# Minibinder recognition of a bacterial DUF1858 domain-containing protein

The target is a bacterial DUF1858 domain-containing protein.

Target sequence: MIQIITANKQETTPVPNNEYNITKDTHIGGLLKEYPYLKDFLISLSPKFEKLNSPFFKTMAGVATLEMISARGGFQVLDLIDKIVEEINRKQG

Starting minibinder sequence: QSFRERQRRAIRRAAKAVAEAYGLSEEQRRELKRRLMRVLEETLRRGEYARVFSNLSNAVERYLEEVLN

The two are predicted to dock like this:
């Protein structure tokens, strides 16, 4: 039933471990506060994320969504979310 | 409060933080803020809401390149 969001991509597979409620509208600042290790993880995915250390990013983190961040890094937002959830599971599983 | 207004408030804070971090003058801070506001409005006019963060980030980098050599 919940799988009706499958129209977006080949993300038709349920993501049962998205119990963390991470969506395209999640703000990166809150996410990094909860899971601080994600900053280095994101930088490892793309050099374009190195700017997460900048003063500009620090002030924008409260209004920058994962959708906006994924666009900066050249990712499809659902792919980025999958990678984030996988990393959280790896670190806390 | 609208998406535009939240972004505008964030821009004011960002211009201040960048200016403090790089030792920019008050005139330079105001110019950075003006450039970021223009980029925001252009991005919103094009309907490219997901690009706002990226376009603002690029504008900050371009400005710093201009003023810091």
């Amino acid at each position: 039933m919940i799988q009706i969001i499958t129209a977006n991509k080949q993300e038709t597979t349920p993501v049962p471990n998205n119990e963390y409620n991470i969506t395209k509208d999640t703000h990166i600042g809150g996410l990094l506060k909860e899971y601080p290790y994600l900053k280095d993880f994101l930088i490892s995915l793309s050099p374009k994320f190195e700017k997460l250390n900048s003063p500009f990013f620090k002030t924008m983190a409260g209004v920058a969504t994962l959708e906006m961040i994924s666009a900066r890094g050249g990712f499809q937002v659902l792919d980025l979310i999958d990678k984030i959830v996988e990393e959280i599971n790896r670190k806390q599983g | 409060q609208s998406f535009r207004e939240r972004q505008r408030r964030a821009i004011r804070r960002a211009a201040k933080a960048v200016a403090e971090a790089y030792g920019l003058s008050e005139e330079q801070r105001r110019e950075l803020k003006r450039r970021l506001m223009r980029v925001l409005e252009e991005t919103l006019r094009r309907g490219e809401y997901a690009r706002v963060f990226s376009n603002l980030s690029n504008a900050v980098e371009r400005y710093l390149e201009e003023v810091l050599n």

Every structure and every change in binding described here comes from computation, not from measurement.

## The helix faces opposite target Phe56 and Pro55

The first candidate carries Ser57→Arg in the binder's third helix, and its predicted affinity is much lower than that of the starting design. Ser57 rests against the target's Phe56, whereas the arginine variant cannot be placed on the target with confidence. A long cationic side chain may crowd this spot and be repelled by the target's nearby Lys51 and Arg72.

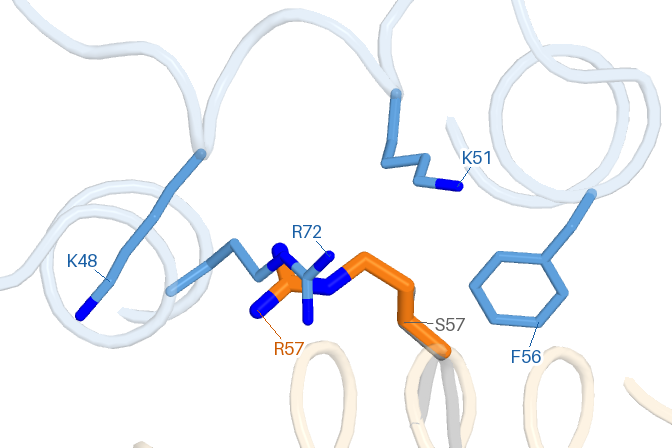
Ser57→Arg overlaid on the earlier pose near target Lys48, Lys51, Phe56 and Arg72, with the old side chain gray, the new one orange and target residues blue. Throughout, dashed lines are the polar contacts of just the one model drawn; the description keeps to bonds found in a majority of the models.

Ala17→Gly, in the binder's first helix, leaves predicted affinity essentially unchanged. Alanine only grazes the target's Pro55 and Thr59, and glycine does the same, so the missing methyl group probably contributes little. The starting design remains the parent sequence, the best so far and the basis for each new candidate.

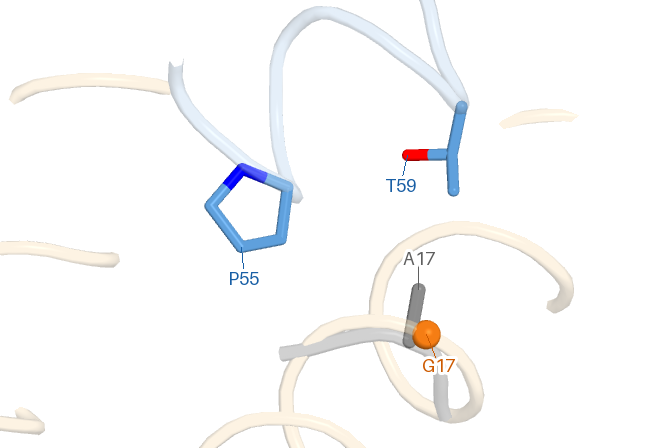
Ala17→Gly beside target Pro55 and Thr59.

## Around target Glu67, Met60 and Thr59

With Ala50→Pro in the third helix, predicted affinity holds steady. Proline lies against the target's Glu67 just as alanine does. Proline often disrupts a helix but is more easily accommodated near the beginning of one, which may explain the tolerance here. The parent sequence keeps alanine.

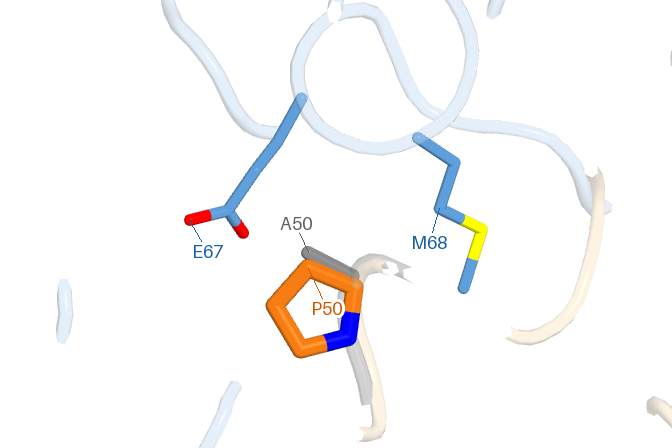
Ala50→Pro near target Glu67 and Met68, with the old binder overlaid on the new pose.

Ala14→Arg lowers predicted affinity sharply. Ala14, on the binder's first helix, sits against the target's Phe56 and Met60, and with arginine there no reliable complex emerges. A methyl group suits such close nonpolar packing, while arginine probably brings both too much bulk and a charge that is costly to bury.

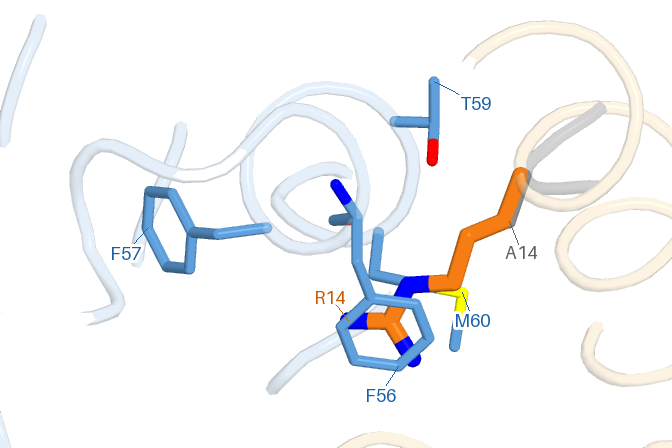
Ala14→Arg overlaid on the earlier pose, with target Phe56, Phe57, Thr59 and Met60.

For Ala50→Met, predicted affinity is lower. The binder's alanine touches target Glu67, but the methionine candidate has no dependable docking arrangement. A longer, nonpolar side chain may be a poor neighbor for the carboxylate, although there are no trustworthy contacts to confirm this.

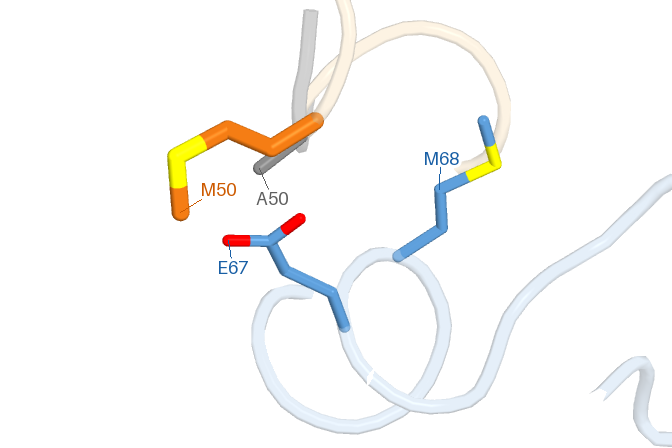
Ala50→Met near target Glu67 and Met68.

Ala17→Gln makes no appreciable difference to predicted affinity. Glutamine brushes the target's Pro55 and Thr59 as lightly as alanine does, and binder Ala14 picks up a contact with Thr59. Since glycine, alanine and glutamine behave alike, position 17 appears to lie at the rim, where side chains have room to spare.

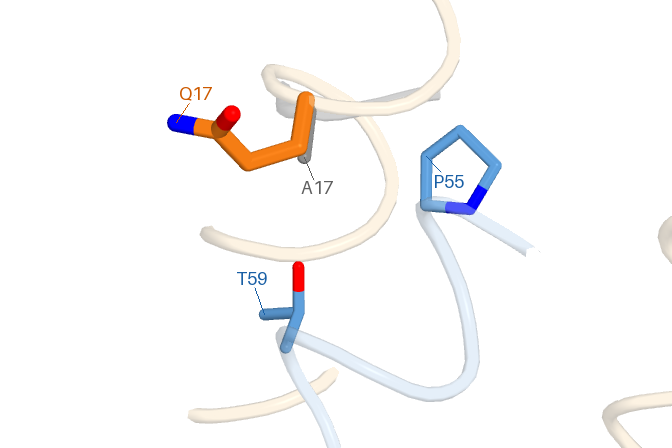
Ala17→Gln beside target Pro55 and Thr59.

Predicted affinity is also about the same with Ala50→Gln. Alanine's packing on target Glu67 gives way to glancing contacts with Glu67, Met68 and Ala71. Glutamine is about as long as methionine, so length alone cannot account for that earlier loss; a polar tip may simply be more at home on this edge. None of the substitutions so far enters the parent sequence.

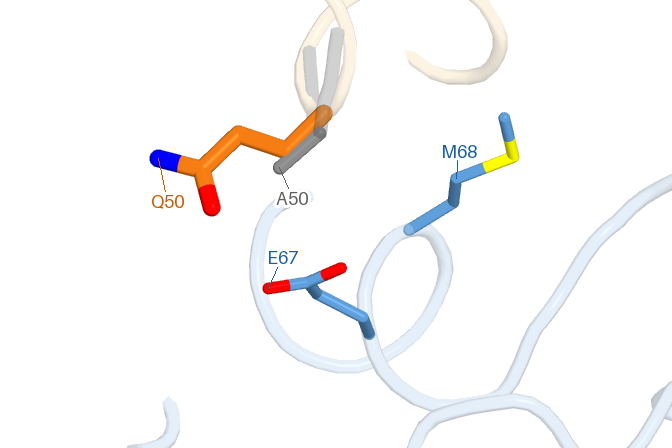
Ala50→Gln near target Glu67 and Met68.

## The nonpolar surface from target Phe56 to Met68

The candidate with Gln7→Trp, in the binder's first helix, has a higher predicted affinity. Glutamine reaches only the target's Val63, whereas tryptophan spreads across Met60, Val63, Ala64 and Met68. Its broad indole ring plausibly shields a nonpolar patch that the polar amide leaves exposed.

Other contacts shift as well. Binder Arg13 now meets target Thr59, while binder Ala10 loses Val63, Ala14 loses Met60, and Glu61 loses its salt bridge to Lys51. The tryptophan candidate becomes the parent sequence.

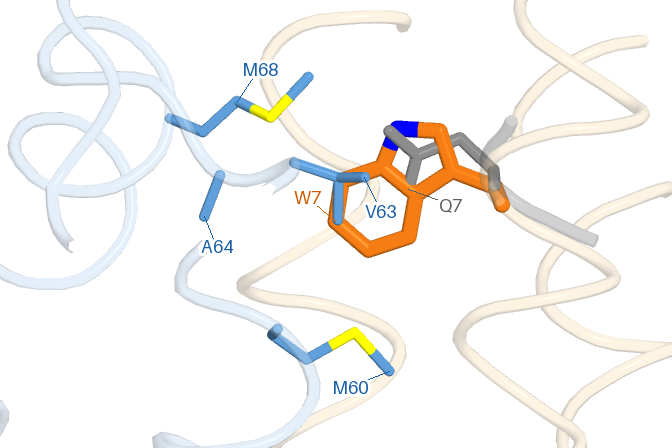
Gln7→Trp with target Met60, Val63, Ala64 and Met68.

Leu56→Ala, in the binder's third helix, neither raises nor lowers predicted affinity noticeably. Alanine still touches the target's Phe56, as leucine does. Binder Ala10 regains target Val63, and Trp7 slips away from Ala64. The outer carbons of leucine seem dispensable, but removing them offers no advantage, so leucine stays.

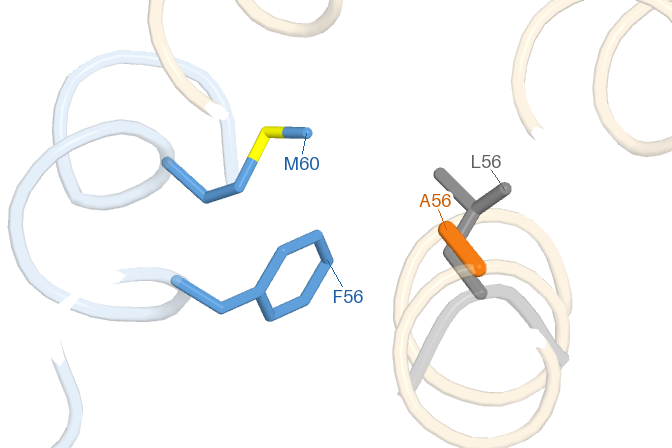
Binder Leu56→Ala with target Phe56 and Met60.

Predicted affinity falls steeply with Phe53→Ser. Phe53 projects from the binder's third helix into a pocket formed by the target's Phe56, Phe57, Met60, Ala64, Met68, Ile69 and Arg72. With serine, the binding mode becomes uncertain. A small hydroxyl-bearing side chain presumably can neither fill this largely hydrophobic cavity nor match its chemistry.

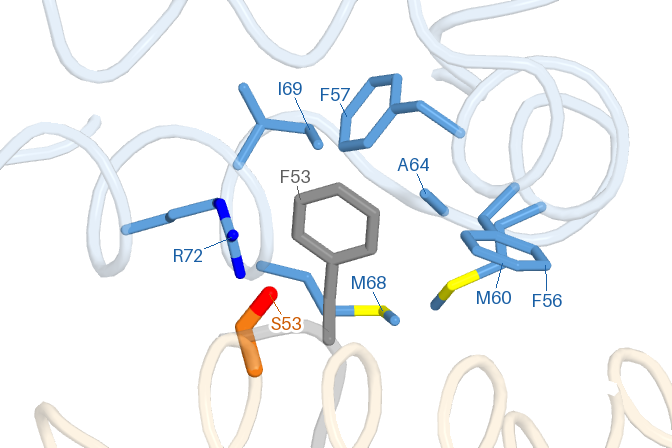
Phe53→Ser with target Phe56, Phe57, Met60, Ala64, Met68, Ile69 and Arg72.

## The Lys51–Arg72 edge and the adjoining pocket

Glu61→Met, farther along the binder's third helix, gives a lower predicted affinity. In the parent sequence, glutamate forms a salt bridge with the target's Arg72. Methionine loses that pairing and instead leans on target Lys51. Nonpolar contact with a lysine is apparently a poor exchange for a complementary charge on this basic edge.

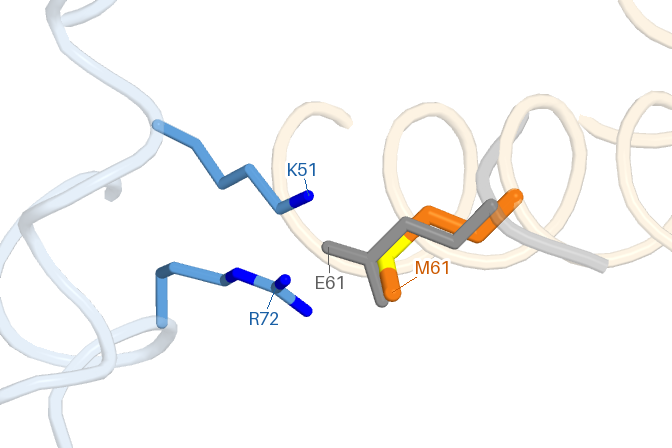
Glu61→Met near target Lys51 and Arg72.

With Phe53→Ala, predicted affinity is far lower. Of the whole pocket that phenylalanine occupies, alanine reaches only target Met68. Binder Arg13 also loses target Thr59, and Ser54 loses its packing on Arg72. Alanine is nonpolar and favors helices, so the similar result for serine and alanine points to the missing ring, more than to polarity, as the cause. Phenylalanine is retained.

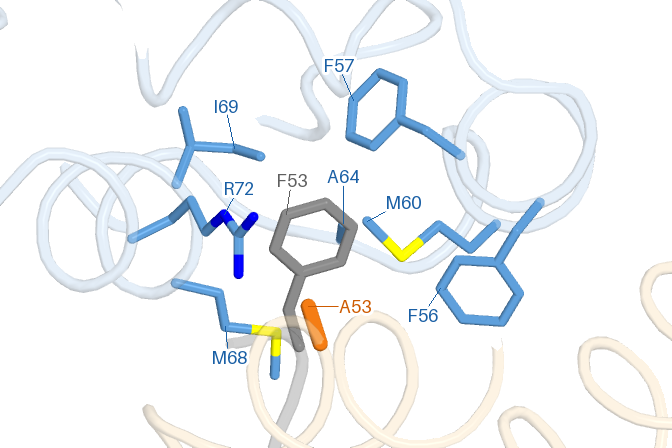
Phe53→Ala with target Phe56, Phe57, Met60, Ala64, Met68, Ile69 and Arg72.

## The periphery of the binder's first helix

Tyr22→Glu raises predicted affinity. Neither tyrosine nor glutamate makes a persistent contact with the target, so the contacts do not explain the gain. An effect on the binder's own fold or overall charge is possible, but remains conjecture. Glu22 joins Trp7 in the parent sequence.

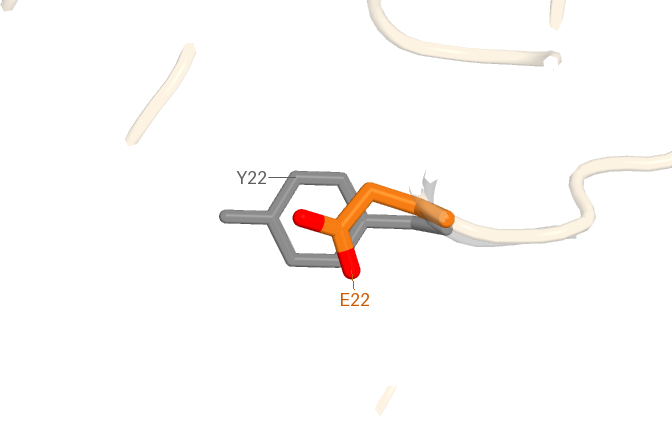
Tyr22→Glu, with no target residue close enough to be drawn.

## Between target Phe56 and Arg72

For the Ser57→Glu candidate, predicted affinity is lower. In the current parent sequence, serine touches the target's Phe56 and Arg72. Glutamate keeps both contacts and adds a salt bridge to Arg72, but binder Asn58 loses its hydrogen bond to that same arginine. A new ion pair can therefore accompany a net loss. Arginine and glutamate carry opposite charges and both fare worse than serine, suggesting that space is the main constraint.

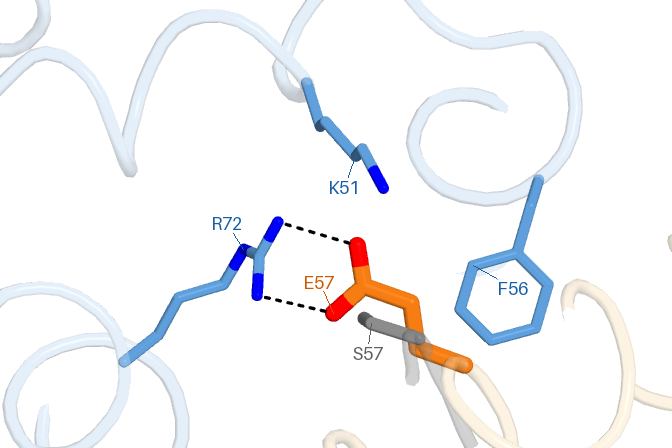
Ser57→Glu near target Lys51, Phe56 and Arg72.

Ser57→Ala yields a higher predicted affinity. Alanine keeps serine's contact with target Phe56 and gives up the one with Arg72. Binder Ser54 now forms hydrogen bonds to Arg72, including one involving the backbone. A methyl group probably suits the aromatic ring better than a hydroxyl does, while leaving the arginine room to settle among other partners; alanine's preference for helices may also help. Ala57 is carried into the parent sequence.

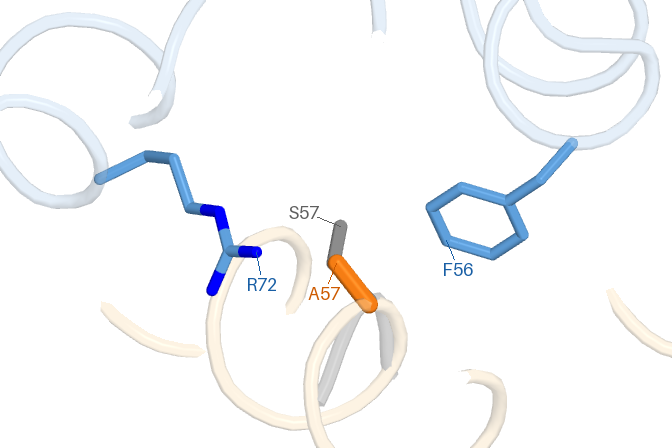
Ser57→Ala near target Phe56 and Arg72.

## Packing beside target Met60

Leu56→Ala, now in a parent sequence that includes Glu22 and Ala57, again leaves predicted affinity about level. Both side chains touch the target's Phe56, and binder Trp7 once more loses Ala64. The same result in two backgrounds supports a modest role for the leucine side chain, which stays in place.

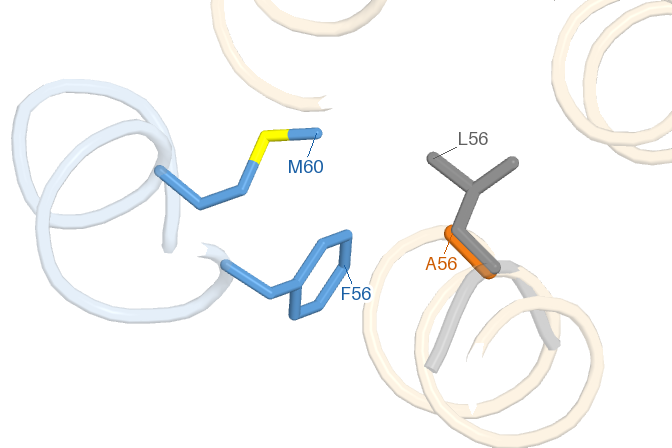
Binder Leu56→Ala in the updated parent sequence, with target Phe56 and Met60.

Predicted affinity drops with Leu56→Phe in the binder. Leucine touches only the target's Phe56, while the new ring also reaches Met60. Binder Ala17 gains contact with target Pro55, but Ala14 loses its packing on the target's Phe56. The larger ring may wedge the first helix out of its close fit, which would explain why this position tolerates shrinking better than enlargement.

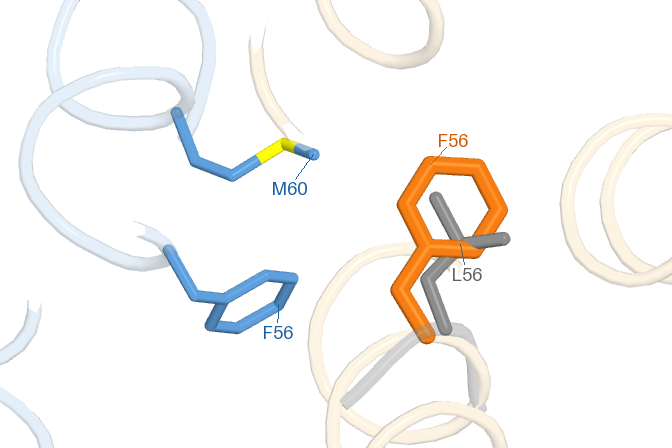
Binder Leu56→Phe with target Phe56 and Met60.

Trp7→Tyr produces little change in predicted affinity. Tyrosine retains tryptophan's contacts with target Met60, Val63 and Met68, loses Ala64, and adds a hydrogen bond to the backbone of Val63. Binder Ala14 also regains Met60. These gains may offset the smaller ring, suggesting that either aromatic residue can cover the patch. The parent sequence keeps tryptophan.

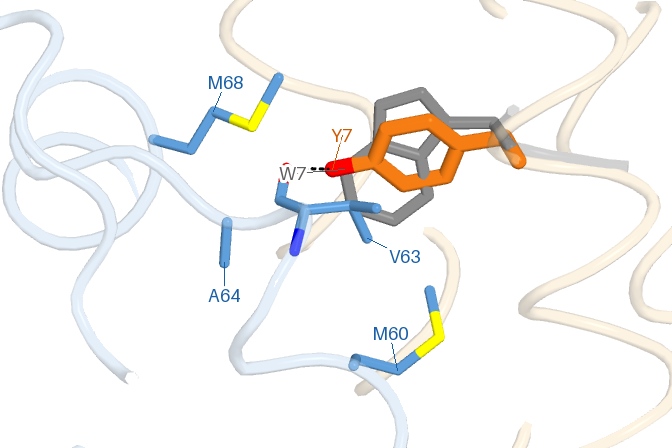
Trp7→Tyr with target Met60, Val63, Ala64 and Met68.

## The interface as a whole

The best design combines Gln7→Trp, Tyr22→Glu and Ser57→Ala. Its predicted affinity is much higher than that of the starting design, and its interface is modelled with confidence.

Final minibinder sequence: QSFRERWRRAIRRAAKAVAEAEGLSEEQRRELKRRLMRVLEETLRRGEYARVFSNLANAVERYLEEVLN

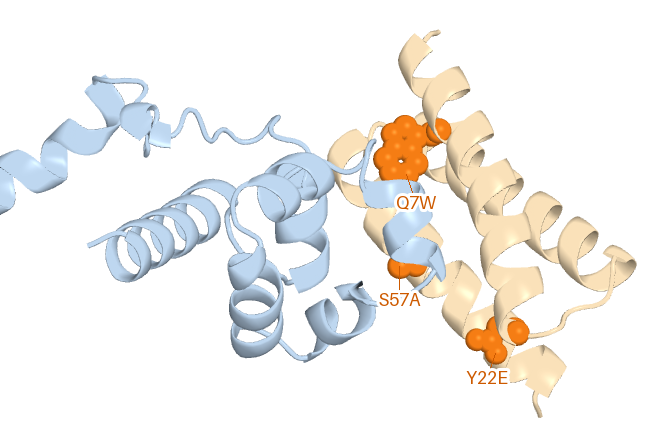
The final complex, with the target pale blue, the binder pale orange and the side chains that differ from the start shown as orange spheres.

The predictions favor a binder with two aromatic anchors. Phe53 fills the pocket bounded by the target's Phe56, Phe57, Met60, Ala64, Met68, Ile69 and Arg72, and tryptophan or tyrosine at binder position 7 covers the adjoining surface around Val63. Around the target's Phe56, they favor compact nonpolar side chains: alanine at binder positions 14 and 57, and leucine or alanine at 56.

On the basic edge, the modelled preference is for Glu61, which pairs with target Lys51 and Arg72 in the final design, while binder Ser54 and Asn58 hydrogen-bond to Arg72. Binder positions 17 and 50 are more permissive, and glutamate is favored over tyrosine at 22 for reasons the contacts leave open.

The predictions argue against shrinking the binder's Phe53, placing long charged residues at 14 or 57, enlarging 56 to phenylalanine, or putting methionine at 50 or 61. An added contact or salt bridge appears worthwhile only when it outweighs the interactions it displaces.